Nanobody design against ribonuclease VapC

The target was ribonuclease VapC from an Acidobacteriota bacterium: MRTCLVDTGPFVSYLDREDTTHVDVADFLNNFKGRLTTTGAVIGEVMYFISELPYGPVSFAEFLIASQTHIVPLTASREVLSAAELMHRYRDTPMDFADATLVLLSEQTGTTEILTLDRRGFSTYRTAKGKAFSLVLR

The starting nanobody, numbered sequentially like the target, was: EVQLVESGGGLVQPGGSLRLSCAASGYNFRLFAFGWYRQAPGKGREFVAAISPVGRTEYADSVKGRFTISRDNSKNTVYLQMNSLRAEDTAVYYCAAAYHFGSDTAYWGQGTQVTVSS

Structure prediction before any mutation:
């Protein structure tokens, strides 16, 4: 089964039809036959950005349920430390906490395919084993 | 893309019932919100009912208690059960799909005629 990581940007873009990348993100999701996976930090960021959209939070929750998106918390203190170490390593990019948790999730699962709008960041980041991310959106 | 095909329309007497079906093609039917809209001759298209990806429903006041929207994800089909039909329910009924509940309609069907007459 094909698995794809999902970053904050695509979730926000999917829920906001006025977003310039909405169509590309929606097209990917409409044709994707695998499992979506993400982290608790990404969920928190999405909820923050969509809070003022009509039905934003409820629509996002319904999407997560309907798509069966697998959400990995990554909230243990040692995981927070690992994320902080990544943020320090990539401080010049910079890497935010949600990005760091996606890199950790990639390391835990071996998944390198990612749906993201942050091409510069995710083209730069590497897993602990030195693997590059495969960006699924053009 | 998503294609929507309505069926089940026809002629029915006042007080009667009809069940409309909307067959959806394409992947990820379960991710879409769906709705029914209707348009009587010379009038604008009006909202009838909507159902979210997880089954939450909303209805226009004019049809509450008489119409029921439902979905069957295993058959990629949306239904509109219409009971206690009245002459003012006469219209072309359109199935609609949206990427999520609360967004504008992304895809429309071609419509099915419902006529309520003696």
């Amino acid at each position: 089964m094909r698995t794809c990581l999902v970053d904050t940007g695509p979730f926000v873009s999917y829920l906001d039809r006025e977003d310039t990348t909405h169509v590309d993100v929606a097209d990917f999701l409409n044709n994707f036959k695998g499992r979506l996976t993400t982290t608790g930090a990404v969920i928190g960021e999405v909820m923050y950005f969509i809070s003022e959209l009509p039905y934003g939070p409820v629509s996002f929750a319904e999407f997560l349920i309907a798509s069966q998106t697998h959400i990995v918390p990554l909230t243990a203190s040692r995981e927070v430390l690992s994320a902080a170490e990544l943020m320090h390593r990539y401080r010049d990019t910079p890497m935010d906490f949600a990005d760091a948790t996606l890199v950790l999730l990639s390391e835990q699962t071996g998944t390198t395919e990612i749906l993201t709008l942050d091409r510069r960041g995710f083209s730069t980041y590497r897993t602990a084993k030195g693997k590059a991310f495969s960006l699924v959106l053009r | 893309e998503v294609q929507l095909v309505e069926s089940g329309g026809g002629l029915v007497q006042p007080g009667g019932s009809l069940r409309l079906s909307c067959a959806a093609s394409g992947y990820n039917f379960r991710l879409f919100a769906f709705g029914w809209y209707r348009q009587a001759p010379g009038k604008g298209r009006e909202f009838v009912a909507a159902i979210s990806p997880v089954g939450r429903t909303e209805y226009a006041d004019s049809v509450k208690g008489r119409f029921t929207i439902s979905r069957d994800n295993s058959k990629n089909t949306v239904y509109l059960q219409m009971n206690s039909l009245r002459a003012e329910d006469t219209a072309v009924y359109y199935c609609a799909a949206a990427y999520h509940f609360g967004s504008d309609t992304a895809y429309w069907g071609q419509g099915t005629q419902v006529t309520v007459s003696s």

All structures and binding outcomes here are computed predictions, with no measured affinities behind them.

Round 1 changed the binder's Tyr27 to Asn, His100 to Tyr and Phe101 to Tyr, and was predicted to impair binding. In CDR1, Asn27 hydrogen-bonded to target Asn31 and Lys33. In CDR3, Tyr100 kept the histidine's bond to the target Leu15 backbone but lost its bond to target Ser59, and Tyr101 added nothing. The starting design remained the template, the best design so far.

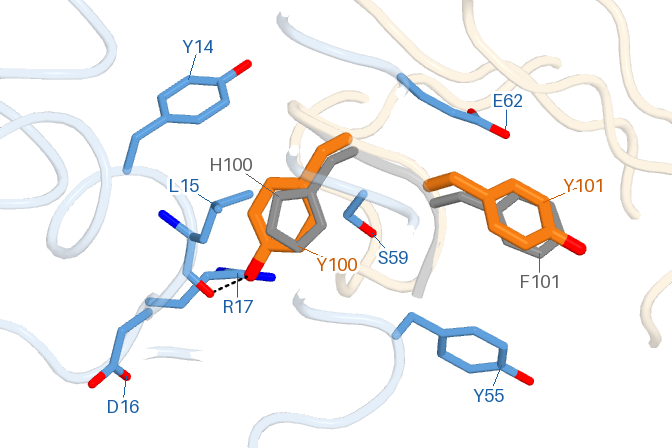
His100 to Tyr and Phe101 to Tyr near target Leu15 and Ser59, with old side chains gray, new ones orange and target residues blue. These views use one predicted model apiece and draw its polar contacts as dashes; a bond that most other predictions lack is treated as absent in the text.

Round 2 tried Asn28 to Leu, Tyr99 to Phe and Phe101 to Tyr, and ranked lower. Asn28 had hydrogen-bonded to the target backbone at Leu29, Asn30 and Phe32, which a leucine side chain cannot do. The variant had no reliable pose, however, so the cause stayed open.

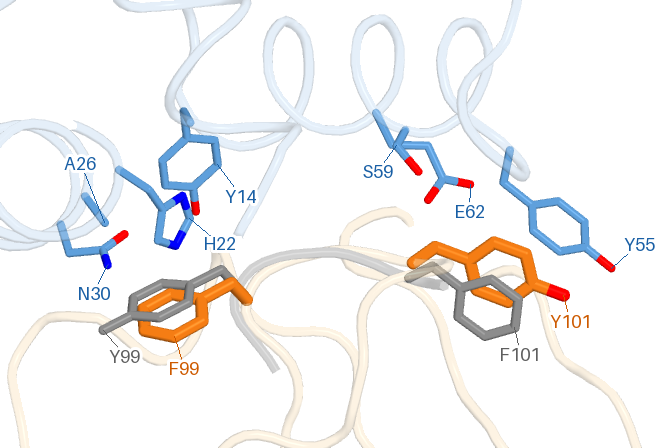
Tyr99 to Phe and Phe101 to Tyr, with target Tyr14, His22 and Ser59.

Round 3 paired Tyr27 to Asn with Asn28 to Leu and was predicted to improve binding. Leu28 lay against target Leu29 and Asn30, while Asn27 hydrogen-bonded to target Asn30 and Lys33. The loop seemed to have moved its polar anchor along by one position, freeing the next for nonpolar contact. Although binder Arg30 lost its bond to target Ala66 and binder Phe32 left target Asn30, this became the template.

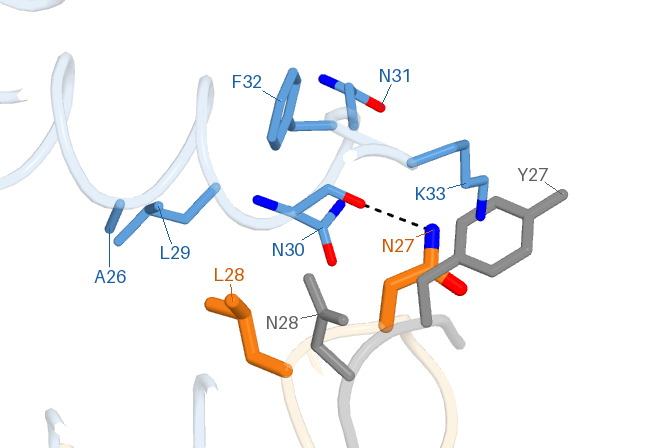
Tyr27 to Asn and Asn28 to Leu, with target Leu29, Asn30 and Lys33.

Round 4 combined Tyr99 to Phe, Phe101 to Tyr and Asp104 to Thr, and ranked far lower. No dependable complex emerged. Threonine removed a negative charge near target Arg17, but Asp104 had only grazed that residue in this template, so the contacts did not explain the drop.

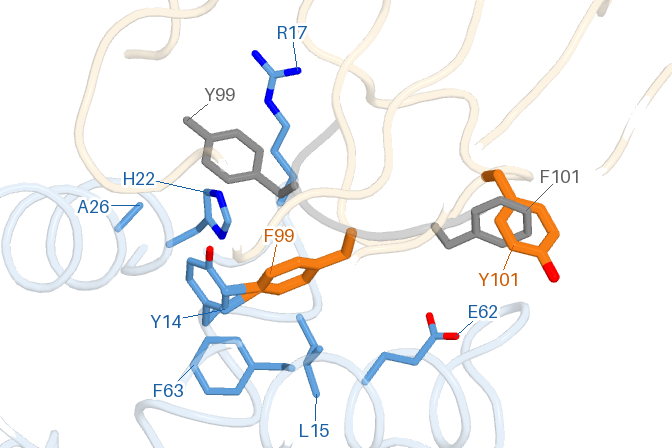
Tyr99 to Phe and Phe101 to Tyr, with target Tyr14, Arg17 and Glu62.

Round 5 changed His100 to Tyr and Phe101 to Tyr, giving what was expected to be a stronger binder. Tyr100 rested against target Tyr14, Leu15 and Arg17 and hydrogen-bonded to the backbone of the latter two. Tyr101 kept its backbone bond to target Ser59 and now spread across Tyr55, Val58, Ser59 and Glu62, a mixed surface suited to a ring with a polar tip. Both were carried forward. Round 1 had differed only in retaining Asn28, which suggested that their benefit depended on CDR1.

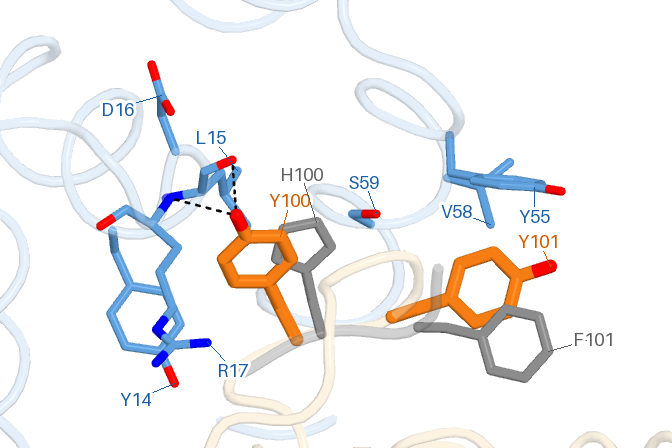
His100 to Tyr and Phe101 to Tyr, with target Leu15, Arg17, Tyr55 and Val58.

In round 6, Leu28 to Val and Pro53 to Val were predicted to impair binding severely. Leucine had reached target Ala26, Leu29 and Asn30, whereas the shorter valine only brushed Asn30. Binder Asn27 lost its backbone-mediated bonds and packing there, though it formed another hydrogen bond. New contacts from binder Phe29, and from Val53 in CDR2 to target Glu62 and Ala66, evidently did not compensate.

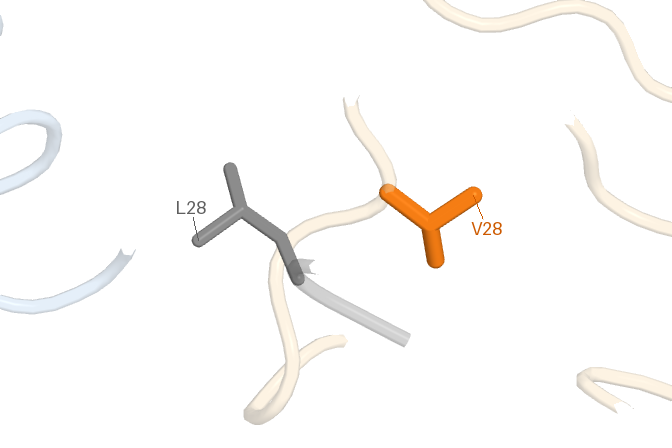
Leu28 to Val, with the old binder laid onto the new pose and no target residue close enough to draw.

Round 7, Gly26 to Asp with Gly102 to Ser, ranked far lower and gave no trustworthy pose. The glycines had made only faint contact, Gly26 with target Asn30 and Gly102 with target Tyr55 and Ser59. Either may have permitted a tight fit or a backbone turn that larger residues resist.

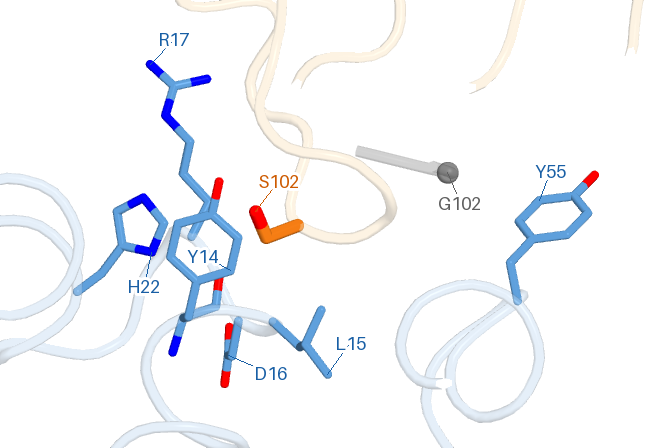
Gly102 to Ser, laid onto the earlier design's pose, with target Leu15, Arg17 and Tyr55.

Round 8 took Asn27 to Ser and Leu31 to Phe, and a much weaker binder was expected. Its placement was uncertain. Serine may have been too short to hold target Asn30, or phenylalanine too bulky for leucine's seat on target Phe63, Ala66 and Ser67.

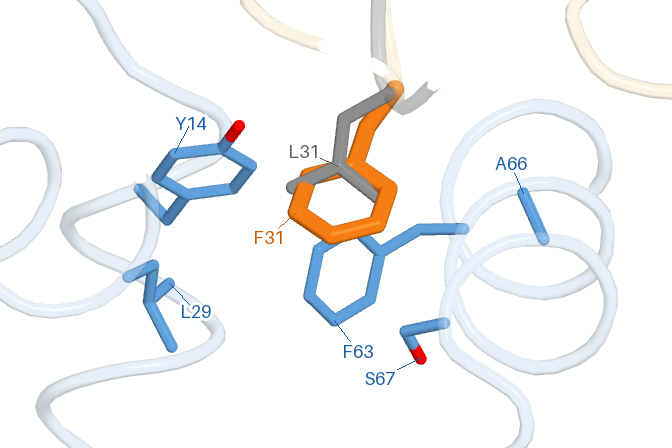
Leu31 to Phe, with target Phe63, Ala66 and Ser67.

Round 9 introduced Asn27 to Tyr and Asp104 to Glu, and ranked lower. Tyr27 still leaned on target Asn30 and gained a bond to target Asp27, but gave up the hydrogen bonds to Asn30. Asp104 had formed a salt bridge with target Arg17 in this template, which the longer glutamate scarcely touched. Preserving the charge had not preserved the pairing.

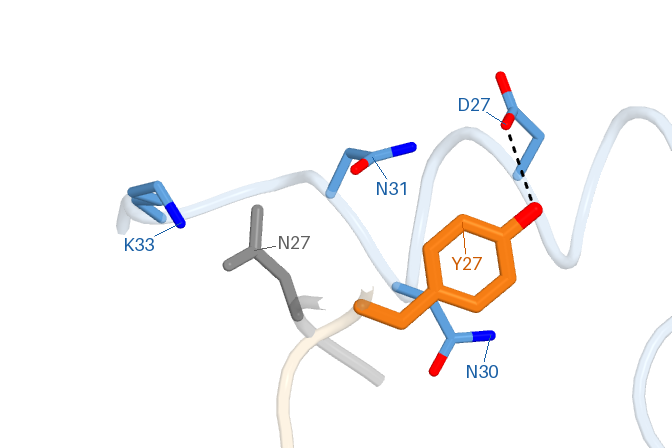
Asn27 to Tyr, with target Asp27, Asn30 and Lys33.

Leu31 to Gly and Tyr99 to Asn, in round 10, were predicted to impair binding greatly. No pose could be assigned with confidence. Glycine removed the side chain facing target Phe63, and asparagine removed the ring covering target Tyr14, Arg17, His22 and Ala26, so lost nonpolar burial was a plausible cause.

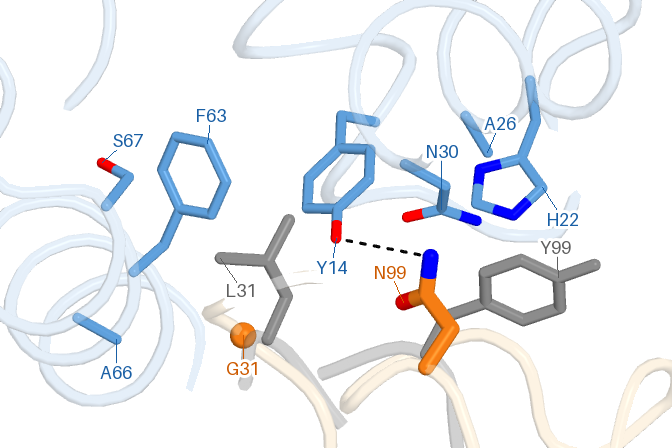
Leu31 to Gly and Tyr99 to Asn, with target Tyr14, His22 and Phe63.

Round 11 changed Val54 to Tyr and Thr105 to Ser, and ranked far lower. The complex was left unresolved. Valine had fitted against target Glu62 and Ile65, where a large ring may have lacked room. Thr105 had bonded to target Arg17 through its backbone, which serine could in principle also do.

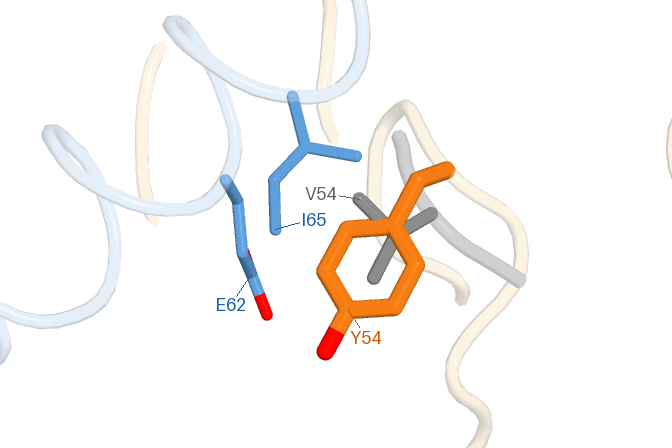
Val54 to Tyr, with target Glu62 and Ile65.

Round 12, Arg56 to Thr with Ser103 to Thr, was expected to yield a far weaker binder. No reliable pose was found. Ser103 had been marginal to target Arg17, whereas Arg56 had formed a salt bridge with target Glu62, making the lost charge the likelier cause.

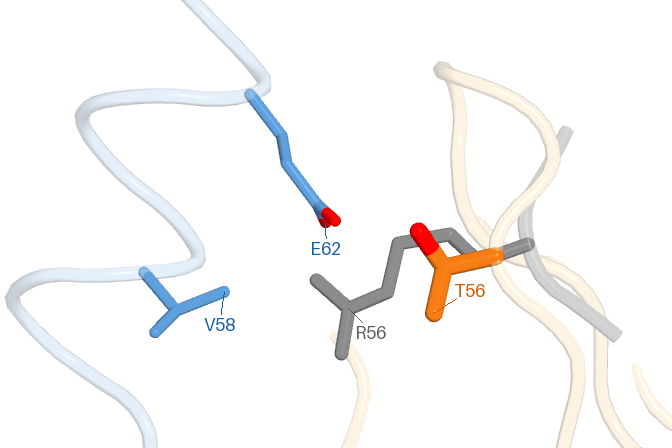
Arg56 to Thr, with target Val58 and Glu62.

Round 13 tried Leu28 to Val and Leu31 to Ile, and ranked far lower. Ile31 kept leucine's target partners, but Val28 retained only Asn30, losing Ala26 and Leu29. Binder Asn27 again lost its hold on the target Asn30 backbone. The echo of round 6 suggested that leucine's reach helped seat the loop, though valine was never tested alone.

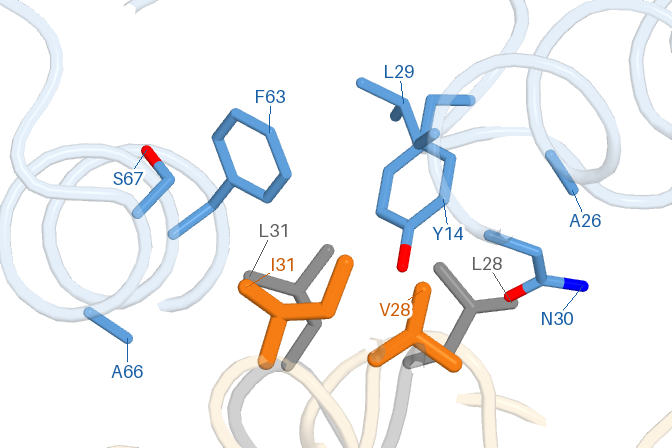
Leu28 to Val and Leu31 to Ile, with target Leu29, Asn30 and Phe63.

In round 14, Val54 to Arg and Gly102 to Met were predicted to impair binding sharply. Arginine might have paired with target Glu62, yet no credible complex formed. As in rounds 7 and 11, added bulk at these positions may have crowded the interface.

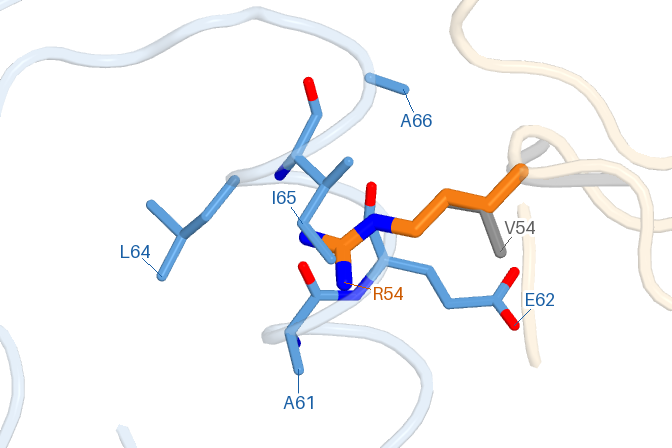
Val54 to Arg, laid onto the earlier design's pose, with target Glu62 and Ile65.

Round 15 changed Tyr101 to Leu and Ala106 to Tyr, and ranked far lower. Leu101 kept the backbone bond to target Ser59 but none of the ring's packing, and Tyr106 found no lasting partner. Binder Tyr99 and Tyr100 also let go of target Arg17. Regained contacts from binder Arg30 to target Ala66 and binder Tyr100 to target Ser59 apparently could not offset this.

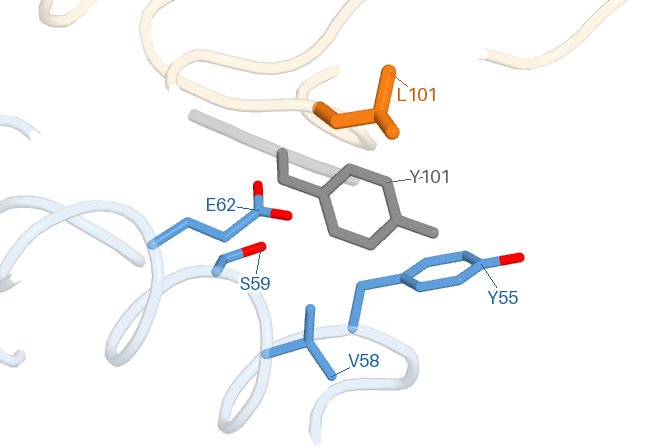
Tyr101 to Leu, with target Tyr55, Val58, Ser59 and Glu62.

Round 16 combined Pro53 to Ala, Tyr99 to Ala and Tyr101 to Trp, and was expected to produce a much weaker binder. Its pose was unsettled. Pro53 had only skimmed the target, so losing the ring at 99 or enlarging the one at 101 seemed more likely to matter.

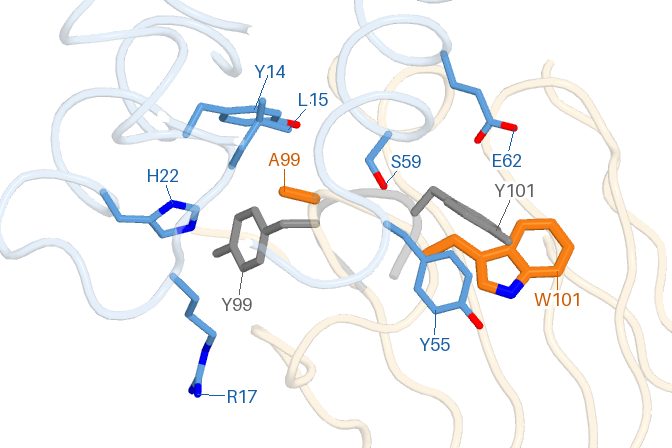
Tyr99 to Ala and Tyr101 to Trp, with target Tyr14, His22 and Tyr55.

Round 17 changed Tyr99 to Phe, Ser103 to Gly and Thr105 to Pro, and was predicted to improve binding. Phe99 kept the backbone bond to target Tyr14 and all of tyrosine's packing, so the hydroxyl appeared dispensable here, despite rounds 2 and 4. Gly103 made no steady contact, Pro105 preserved the backbone bond to target Arg17, and binder Ala106 settled against that arginine. Glycine and proline may have favored the bound loop shape, but no single replacement could be credited. All three were kept.

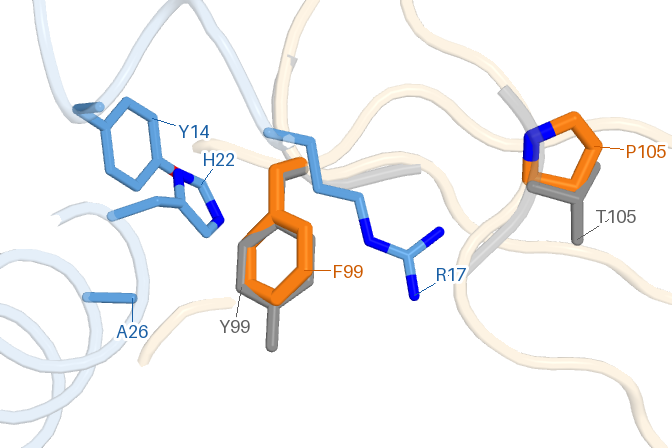
Tyr99 to Phe and Thr105 to Pro, with target Tyr14, Arg17, His22 and Ala26.

This design was the best overall, ranking far higher than the start with a confidently predicted interface: EVQLVESGGGLVQPGGSLRLSCAASGNLFRLFAFGWYRQAPGKGREFVAAISPVGRTEYADSVKGRFTISRDNSKNTVYLQMNSLRAEDTAVYYCAAAFYYGGDPAYWGQGTQVTVSS

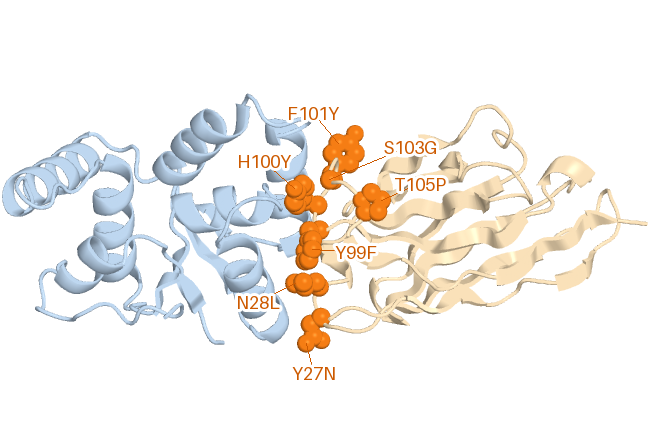
The final complex, with the target pale blue, the binder pale orange and side chains that differ from the start as orange spheres.

The predictions favored an aromatic core in the binder's CDR3: Phe or Tyr at 99 against target Tyr14 and His22, Tyr100 along target Leu15 and Arg17, and Tyr101 across target Tyr55 to Glu62. In CDR1 they favored Asn27 bonding to target Asn30, Leu28 reaching target Leu29, and Leu31 on target Phe63. In CDR2, Ser52 and a positive Arg56 held target Glu62, with a compact Val54 beside target Ile65.

Designs fared poorly when they carried valine at binder position 28, anything but leucine at 31, bulk at 54, no positive charge at 56, no ring at 99 or 101, or a substitute for Gly102 or Asp104. Every replacement came in a group, so these preferences remained inferences, and the same CDR3 changes ranked higher or lower depending on CDR1.